User: How can a small helical protein grip a surface where greasy side chains lie beside lysines and polar loops? The target is methionine--tRNA ligase, and the binder is an 87-residue minibinder.

Target sequence: MERINYEDFKKVNLKIATIRSAINIDKSKNLIKLQIDLGTEERQILAGIKQYYKPEDLVGKQIVVVTNLKPATLMGEKSDGMLLAADIDGEPILLNLDKPVPPGTEVK

Starting binder: MTKLEALEKIKELYEEAKDDPDALDEFLDKAGKIFVSIDLDDELSDVVDIFLMTAMFYFFMGEDLEELQKRYKKFEKARKELIEKNR

Folding the sequences together gives this model.
Amino acid sequence: MERINYEDFKKVNLKIATIRSAINIDKSKNLIKLQIDLGTEERQILAGIKQYYKPEDLVGKQIVVVTNLKPATLMGEKSDGMLLAADIDGEPILLNLDKPVPPGTEVK
Amino acid sequence: MTKLEALEKIKELYEEAKDDPDALDEFLDKAGKIFVSIDLDDELSDVVDIFLMTAMFYFFMGEDLEELQKRYKKFEKARKELIEKNR
Repeated sequence: MERINYEDFKKVNLKIATIRSAINIDKSKNLIKLQIDLGTEERQILAGIKQYYKPEDLVGKQIVVVTNLKPATLMGEKSDGMLLAADIDGEPILLNLDKPVPPGTEVK
Repeated sequence: MTKLEALEKIKELYEEAKDDPDALDEFLDKAGKIFVSIDLDDELSDVVDIFLMTAMFYFFMGEDLEELQKRYKKFEKARKELIEKNR
């Protein structure tokens, strides 16, 4: 197992976002378009969780987001971040907080 | 653009970009636009959708190249089967 310094870890900016809307992407059975609230800003991200989560069940959930990735564009939609999920045999399981926090709360 | 022409273009775009992670952003944008512009049956649509989604995650993380290669092989297999079907 390769070990990293704290300096490497702190390059990754992790924040809690609240999902404000979740909309299916018409041609995709796998991607959901999320508008997320990070407190000081809102962003769009794409997440490959559509087969496991209904859009209406996602609104209001709080998720862990990597906020300092390069954006990507896929299917005409911008993804400016990536949510973190547990991966069990390719199935993403969203991480939950035991208590609500303000949007944009730092994860360290 | 026919289904076959669209899949061939997606293949060409991927082959141009696959060895340079920074070039994958342009691939994703262009291939994604092609994908949403064509009408594929459910099985083929799922293959392309998963391939493009896997490429997006590889672009973000730079990891799991084997999964991307696996999905590209499935995409190619489906493309070749469509060629056979249309002969």

Advisor: It has to cover the nonpolar groups while finding partners for the polar groups it shields from water. All structures and outcomes here are model predictions, not experimental results. At the start, binder helices 2 and 3 lie against target strand residues such as Leu46, Ala72 and Leu74, and against neighbouring loops, including the target's stretch from Lys27 to Leu31.

User: In which direction do L28V, L52I and M56E together push binding?

Advisor: Sharply downward, the predictions say. Binder Leu28 in helix 2, and Leu52 and Met56 in helix 3, all start out against target Leu74, with Leu52 also reaching target Met75 and Met56 reaching target Leu46. The variant cannot be placed reliably. Burying a charged glutamate in this greasy cluster is a plausible cause, though the other mutations may contribute.

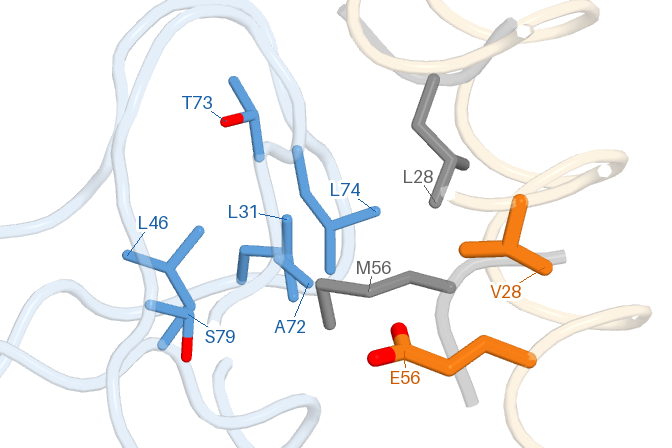
M56E and L28V near target Leu46 and Leu74, with old side chains gray, new ones orange and target residues blue. Each close-up shows one of several predicted models, with close polar atoms joined by dashes; only those that persist from model to model count as bonds in the text.

User: How would you describe the impact of I38W with D49N?

Advisor: Strongly negative, going by the prediction. Binder Ile38, in a loop, originally makes a backbone hydrogen bond to target Lys27. Binder Asp49, in helix 3, hydrogen-bonds to target Ser28 and Asn30 and to the backbone of Lys29 and Asn30. No dependable arrangement emerges for the variant. A neutral amide may suit that loop less well than a carboxylate, but the bulky tryptophan is also a suspect.

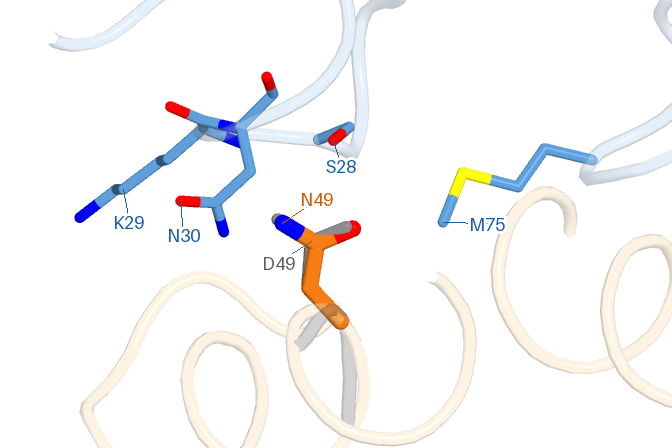
D49N, overlaid on the earlier design's pose, beside target Ser28, Lys29 and Asn30.

User: Is complex formation favoured or disfavoured by D49H, M53I and F60L?

Advisor: Heavily disfavoured, as modelled. Besides replacing binder Asp49, this trial alters Met53, which rests on target Asn30 and Leu31, and binder Phe60, which covers target Leu69, Pro71, Ala72 and Ser79. Helix 3 changes at several contact points at once, and without a trustworthy structure the blame cannot be divided.

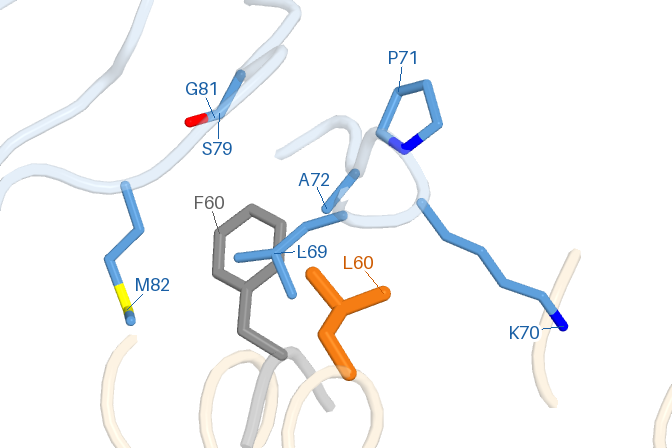
F60L, overlaid on the earlier design's pose, near target Leu69, Pro71, Ala72 and Ser79.

User: Which way do G32L, D42Q and F60W move binding?

Advisor: Far downward, by prediction. Binder Gly32 originally grazes target Leu74 and Met75, and binder Asp42 forms a salt bridge with target Lys29. The variant's placement is uncertain. Glutamine removes a charge, while leucine and tryptophan add bulk where room may be scarce, so any of them could be responsible.

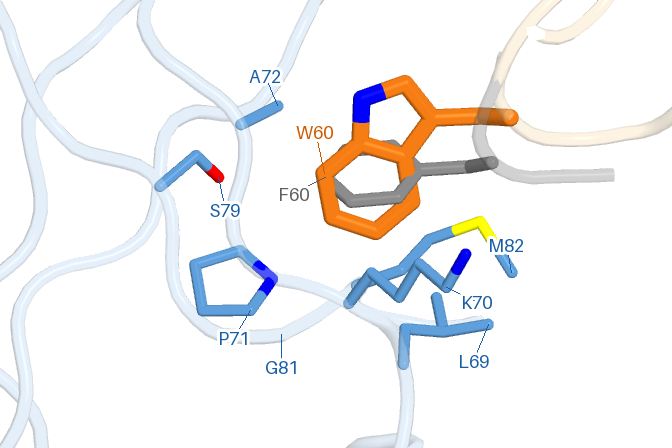
F60W with target Leu69, Pro71, Ala72 and Ser79.

User: What is the impact of V36D alone?

Advisor: Negative, according to the prediction. Binder Val36, in helix 2, leans on target Met75, and with aspartate the binder finds no convincing position. The two side chains are similar in size, so the likely problem is a charge pressed against a nonpolar neighbour. The starting sequence remains the best design so far.

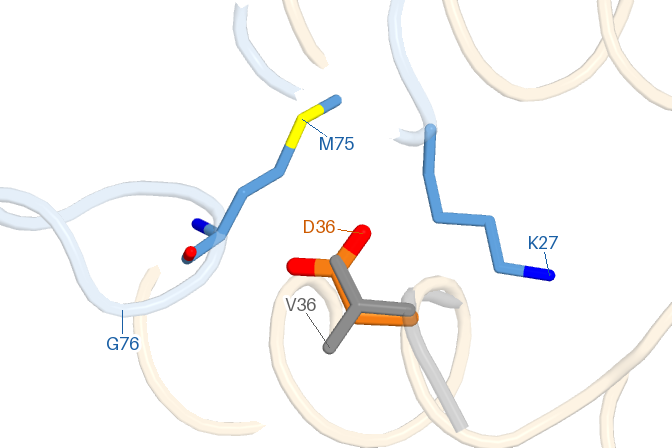
V36D, overlaid on the earlier design's pose, near target Lys27, Met75 and Gly76.

User: Does F60M favour or disfavour the complex?

Advisor: It is predicted to favour it greatly. Binder Met60 keeps the ring's contacts with target Leu69, Ala72 and Ser79, gives up Pro71, and reaches Gly81 and Met82. A flexible, unbranched chain probably follows this surface better than a rigid ring. Elsewhere, binder Asp46 gains a hydrogen bond to target Asn30 and binder Met56 meets target Ala72, while binder Asp29 stops packing against target Thr73. F60M is carried forward.

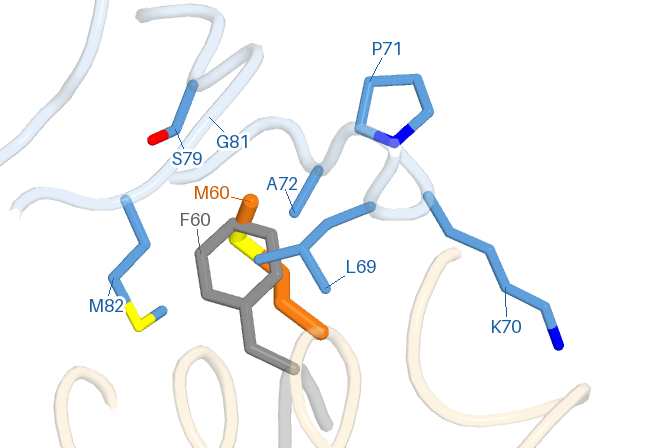
F60M among target Leu69, Ala72, Ser79, Gly81 and Met82.

User: In which direction do K33D and F59Y push that design?

Advisor: Upward, in predicted binding. Binder Tyr59 lies against target Lys70 and Ala72, just as the phenylalanine does. Binder Lys33 has no lasting contact, and Asp33 only brushes target Gly76, while binder Asp29 regains its packing with target Thr73. Extra negative charge might suit a site bearing several lysines, but neither mutation is tested alone. Both join the best design so far.

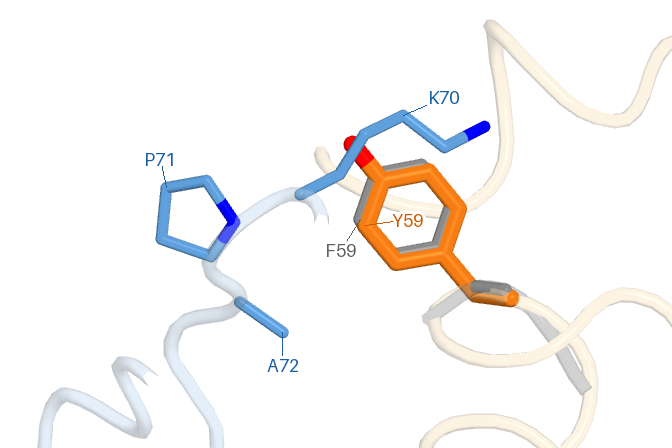
F59Y beside target Lys70, Pro71 and Ala72.

User: How would you describe the effect of G32N, D42Q and M56I?

Advisor: Very negative, as computed. Binder Met56 spans target Leu46, Ala72 and Leu74 beforehand, and no reliable complex emerges afterwards. Branched isoleucine may lack that reach. However, the trial also enlarges binder Gly32 and removes the charge facing target Lys29, so the cause stays open.

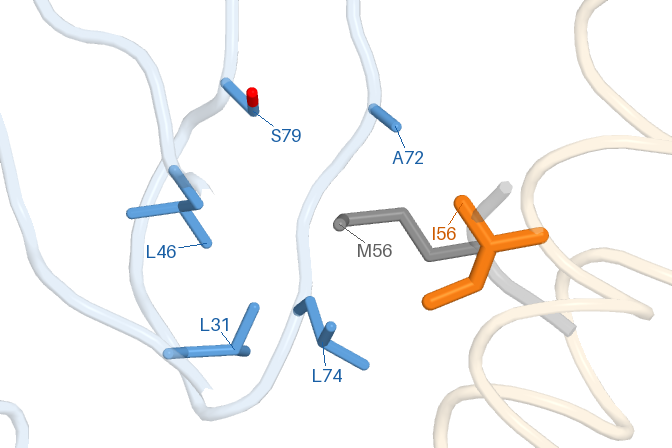
M56I near target Leu46, Ala72 and Leu74.

User: Is complex formation favoured or disfavoured by D25E, D29E and D64G?

Advisor: Favoured, in the prediction. Binder Glu29 still rests against target Thr73, although without the backbone-to-backbone hydrogen bond that Asp29 makes there. Binder positions 25, in helix 2, and 64, in a loop, have no persistent target contact before or after, and binder Met60 loses touch with target Met82. The contacts do not explain the gain. All three mutations are carried forward.

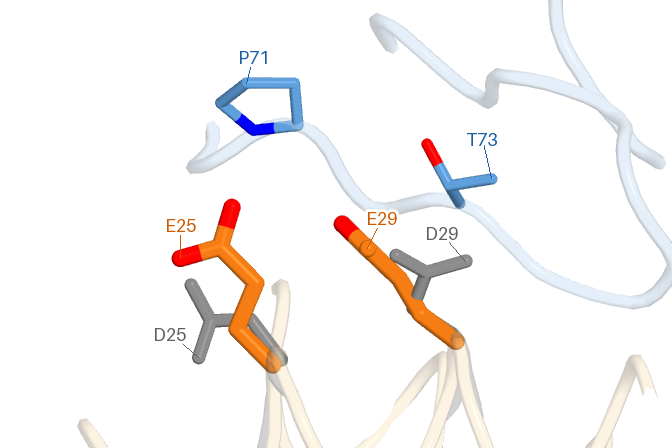
D29E and D25E with target Pro71 and Thr73.

User: Where do E29D, G32D and M61S take binding?

Advisor: Steeply downward, as modelled. Binder Asp32 actually touches more than the glycine, packing against target Leu74 and hydrogen-bonding to the backbone of Met75 and Gly76. Binder Ser61 keeps the methionine's contact with target Met82, but binder Asp29 only skims target Thr73. Further away, the salt bridge from binder Asp39 to target Lys27 disappears, as does the bond from binder Asp49 to the backbone of target Asn30. The new bonds may not repay those losses and the cost of stripping water from a carboxylate.

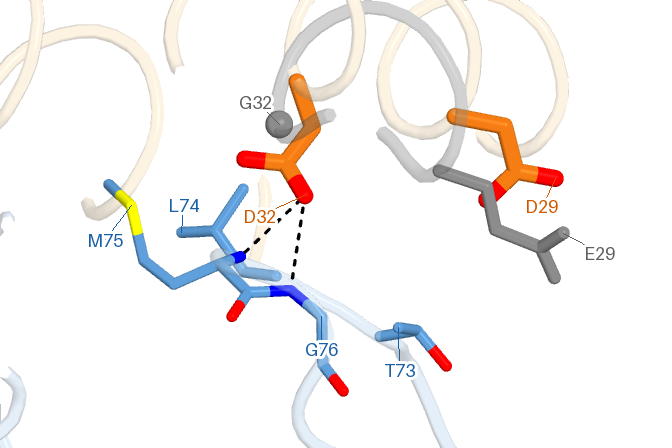
G32D and E29D along target Thr73, Leu74, Met75 and Gly76.

User: What impact does E29D have when paired with M56V?

Advisor: A strongly negative one, by prediction. Binder Val56 retains target Leu74 but loses Leu46 and Ala72, which suggests it is too short to span the patch. Binder Asp29 again hardly reaches target Thr73. Binder Asp46 loses its bond to target Asn30, although binder Met60 recovers target Met82. Since E29D also appears in the previous trial, valine cannot be assigned all the blame.

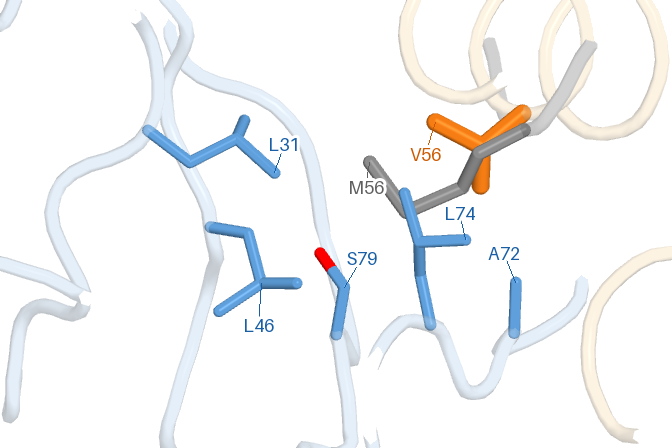
M56V near target Leu46, Ala72 and Leu74.

User: Is the complex favoured or disfavoured by M53F?

Advisor: Disfavoured, the prediction says. Binder Met53 lies on target Asn30 and Leu31, whereas the ring keeps Leu31 and trades Asn30 for Gly48. Binder Asp46 switches from its hydrogen bond with target Asn30 to packing and a salt bridge with Lys29, and binder Glu29 gains a backbone bond with target Thr73. The loosened hold around target Asn30 seems to outweigh these additions.

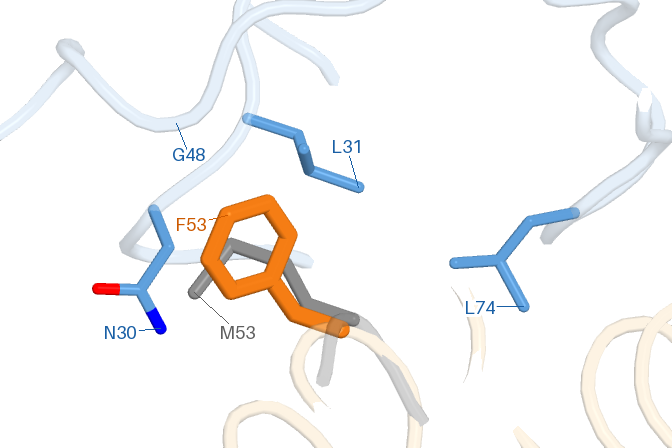
M53F among target Asn30, Leu31 and Gly48.

User: In which direction do V36L and D42E push binding?

Advisor: Nowhere much; predicted binding stays about level. Binder Leu36 covers target Lys27 and Met75 as valine does, adding a backbone hydrogen bond to Lys27. Binder Glu42 preserves the salt bridge with target Lys29 and also packs against it. Both positions appear to tolerate a longer side chain of the same chemistry. Neither mutation is kept.

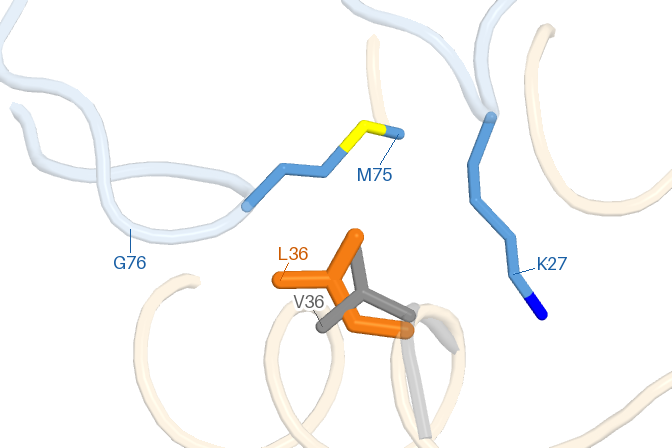
V36L beside target Lys27 and Met75.

User: How would you describe the impact of F35Y?

Advisor: Negligible, as far as the prediction goes. Either ring at binder position 35, in helix 2, sits against target Lys27 and Met75. Tyrosine adds a hydrogen bond to the backbone of target Lys27, while binder Asp46 loses its bond to target Asn30. These may cancel, or the hydroxyl may simply exchange water for a comparable partner. Phe35 stays.

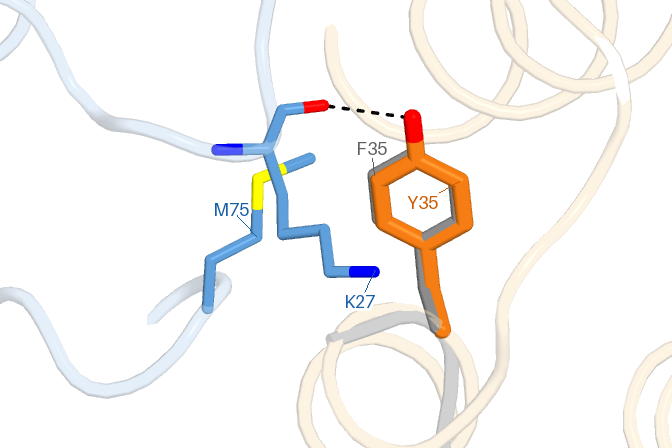
F35Y with target Lys27 and Met75.

User: Do F35L and D39S favour or disfavour the complex?

Advisor: They are expected to disfavour it. Binder Leu35 scarcely reaches target Lys27 and Met75, which the ring covers, and binder Ser39, in a loop, has no stable contact in place of the aspartate's salt bridge to Lys27. That target lysine thus loses both nonpolar cover and a charge partner, and either loss could matter.

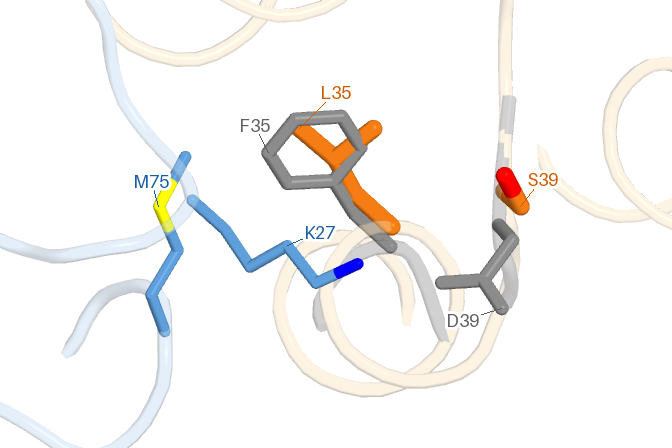
F35L and D39S near target Lys27 and Met75.

User: Which way does D49N push binding on its own?

Advisor: A long way down, in the model. Binder Asn49 still hydrogen-bonds to and touches target Ser28, but the aspartate's bonds to target Asn30 and the backbone of Lys29 and Asn30 are gone. Binder Val36 also swaps packing against target Lys27 for a backbone bond. A carboxylate accepts hydrogen bonds through both oxygens, whereas asparagine turns one acceptor into a donor and loses the charge, which probably suits this loop poorly. This may also account for the earlier variants that replace Asp49.

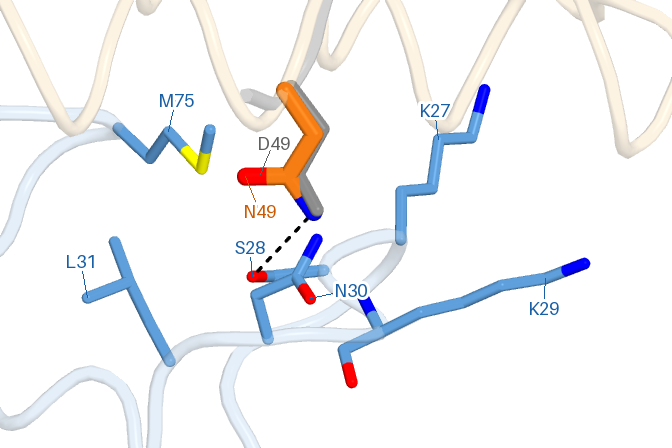
D49N beside target Ser28, Lys29 and Asn30.

User: What is the impact of Y59W?

Advisor: Negligible, as computed. Binder Trp59 keeps the tyrosine's contacts with target Lys70 and Ala72 and adds a hydrogen bond to the backbone of target Pro71. Binder Glu29 also gains a backbone bond with target Thr73. The position seems to accept different aromatic rings, with little reward for the extra bonds, so Tyr59 stays.

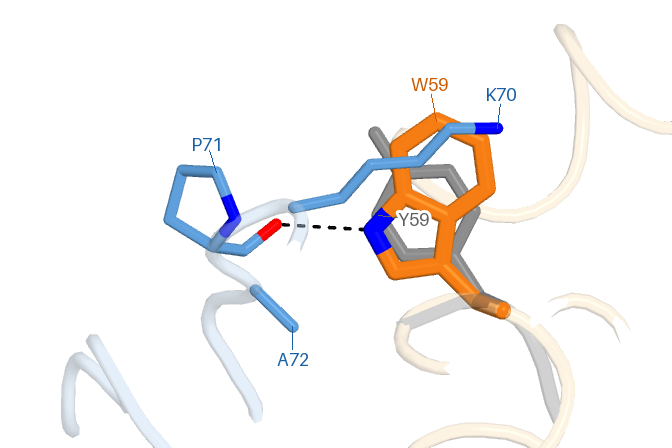
Y59W with target Lys70, Pro71 and Ala72.

User: Which design is best overall?

Advisor: The one carrying D25E, D29E, K33D, F59Y, F60M and D64G. It is predicted to bind far better than the start, and its interface is modelled with confidence.

Its sequence: MTKLEALEKIKELYEEAKDDPDALEEFLEKAGDIFVSIDLDDELSDVVDIFLMTAMFYYMMGEGLEELQKRYKKFEKARKELIEKNR

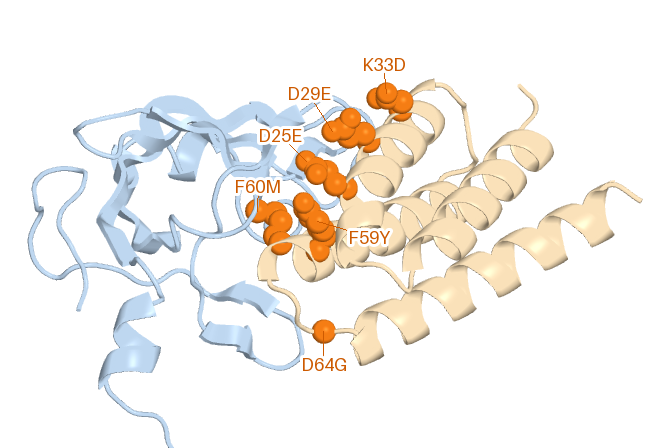
The whole final complex, with the target pale blue, the binder pale orange and side chains that differ from the start as orange spheres.

User: What does this target want from a binder?

Advisor: The predictions favour a polar anchor beside flexible nonpolar packing. The anchor is binder Asp49, bonded into the target loop from Ser28 to Asn30, where even asparagine is a poor substitute. Around it, binder acids at 39 and 42 pair with target Lys27 and Lys29, and binder Asp46 bonds to target Asn30.

Along binder helix 3, methionine is preferred to phenylalanine at 53 and especially at 60, and Met56 bridges target Leu46, Ala72 and Leu74. An aromatic ring suits binder position 59. In helix 2, binder Leu28 covers target Leu74, while an aromatic at 35 and valine or leucine at 36 cover target Lys27 and Met75.

The clearest things to avoid are replacing binder Asp49 and putting aspartate at 36. Replacing Met56 or enlarging Gly32 also looks risky, though that evidence comes only from combined mutations. An added hydrogen bond is not enough to promise better predicted binding, particularly when existing contacts are lost along with it.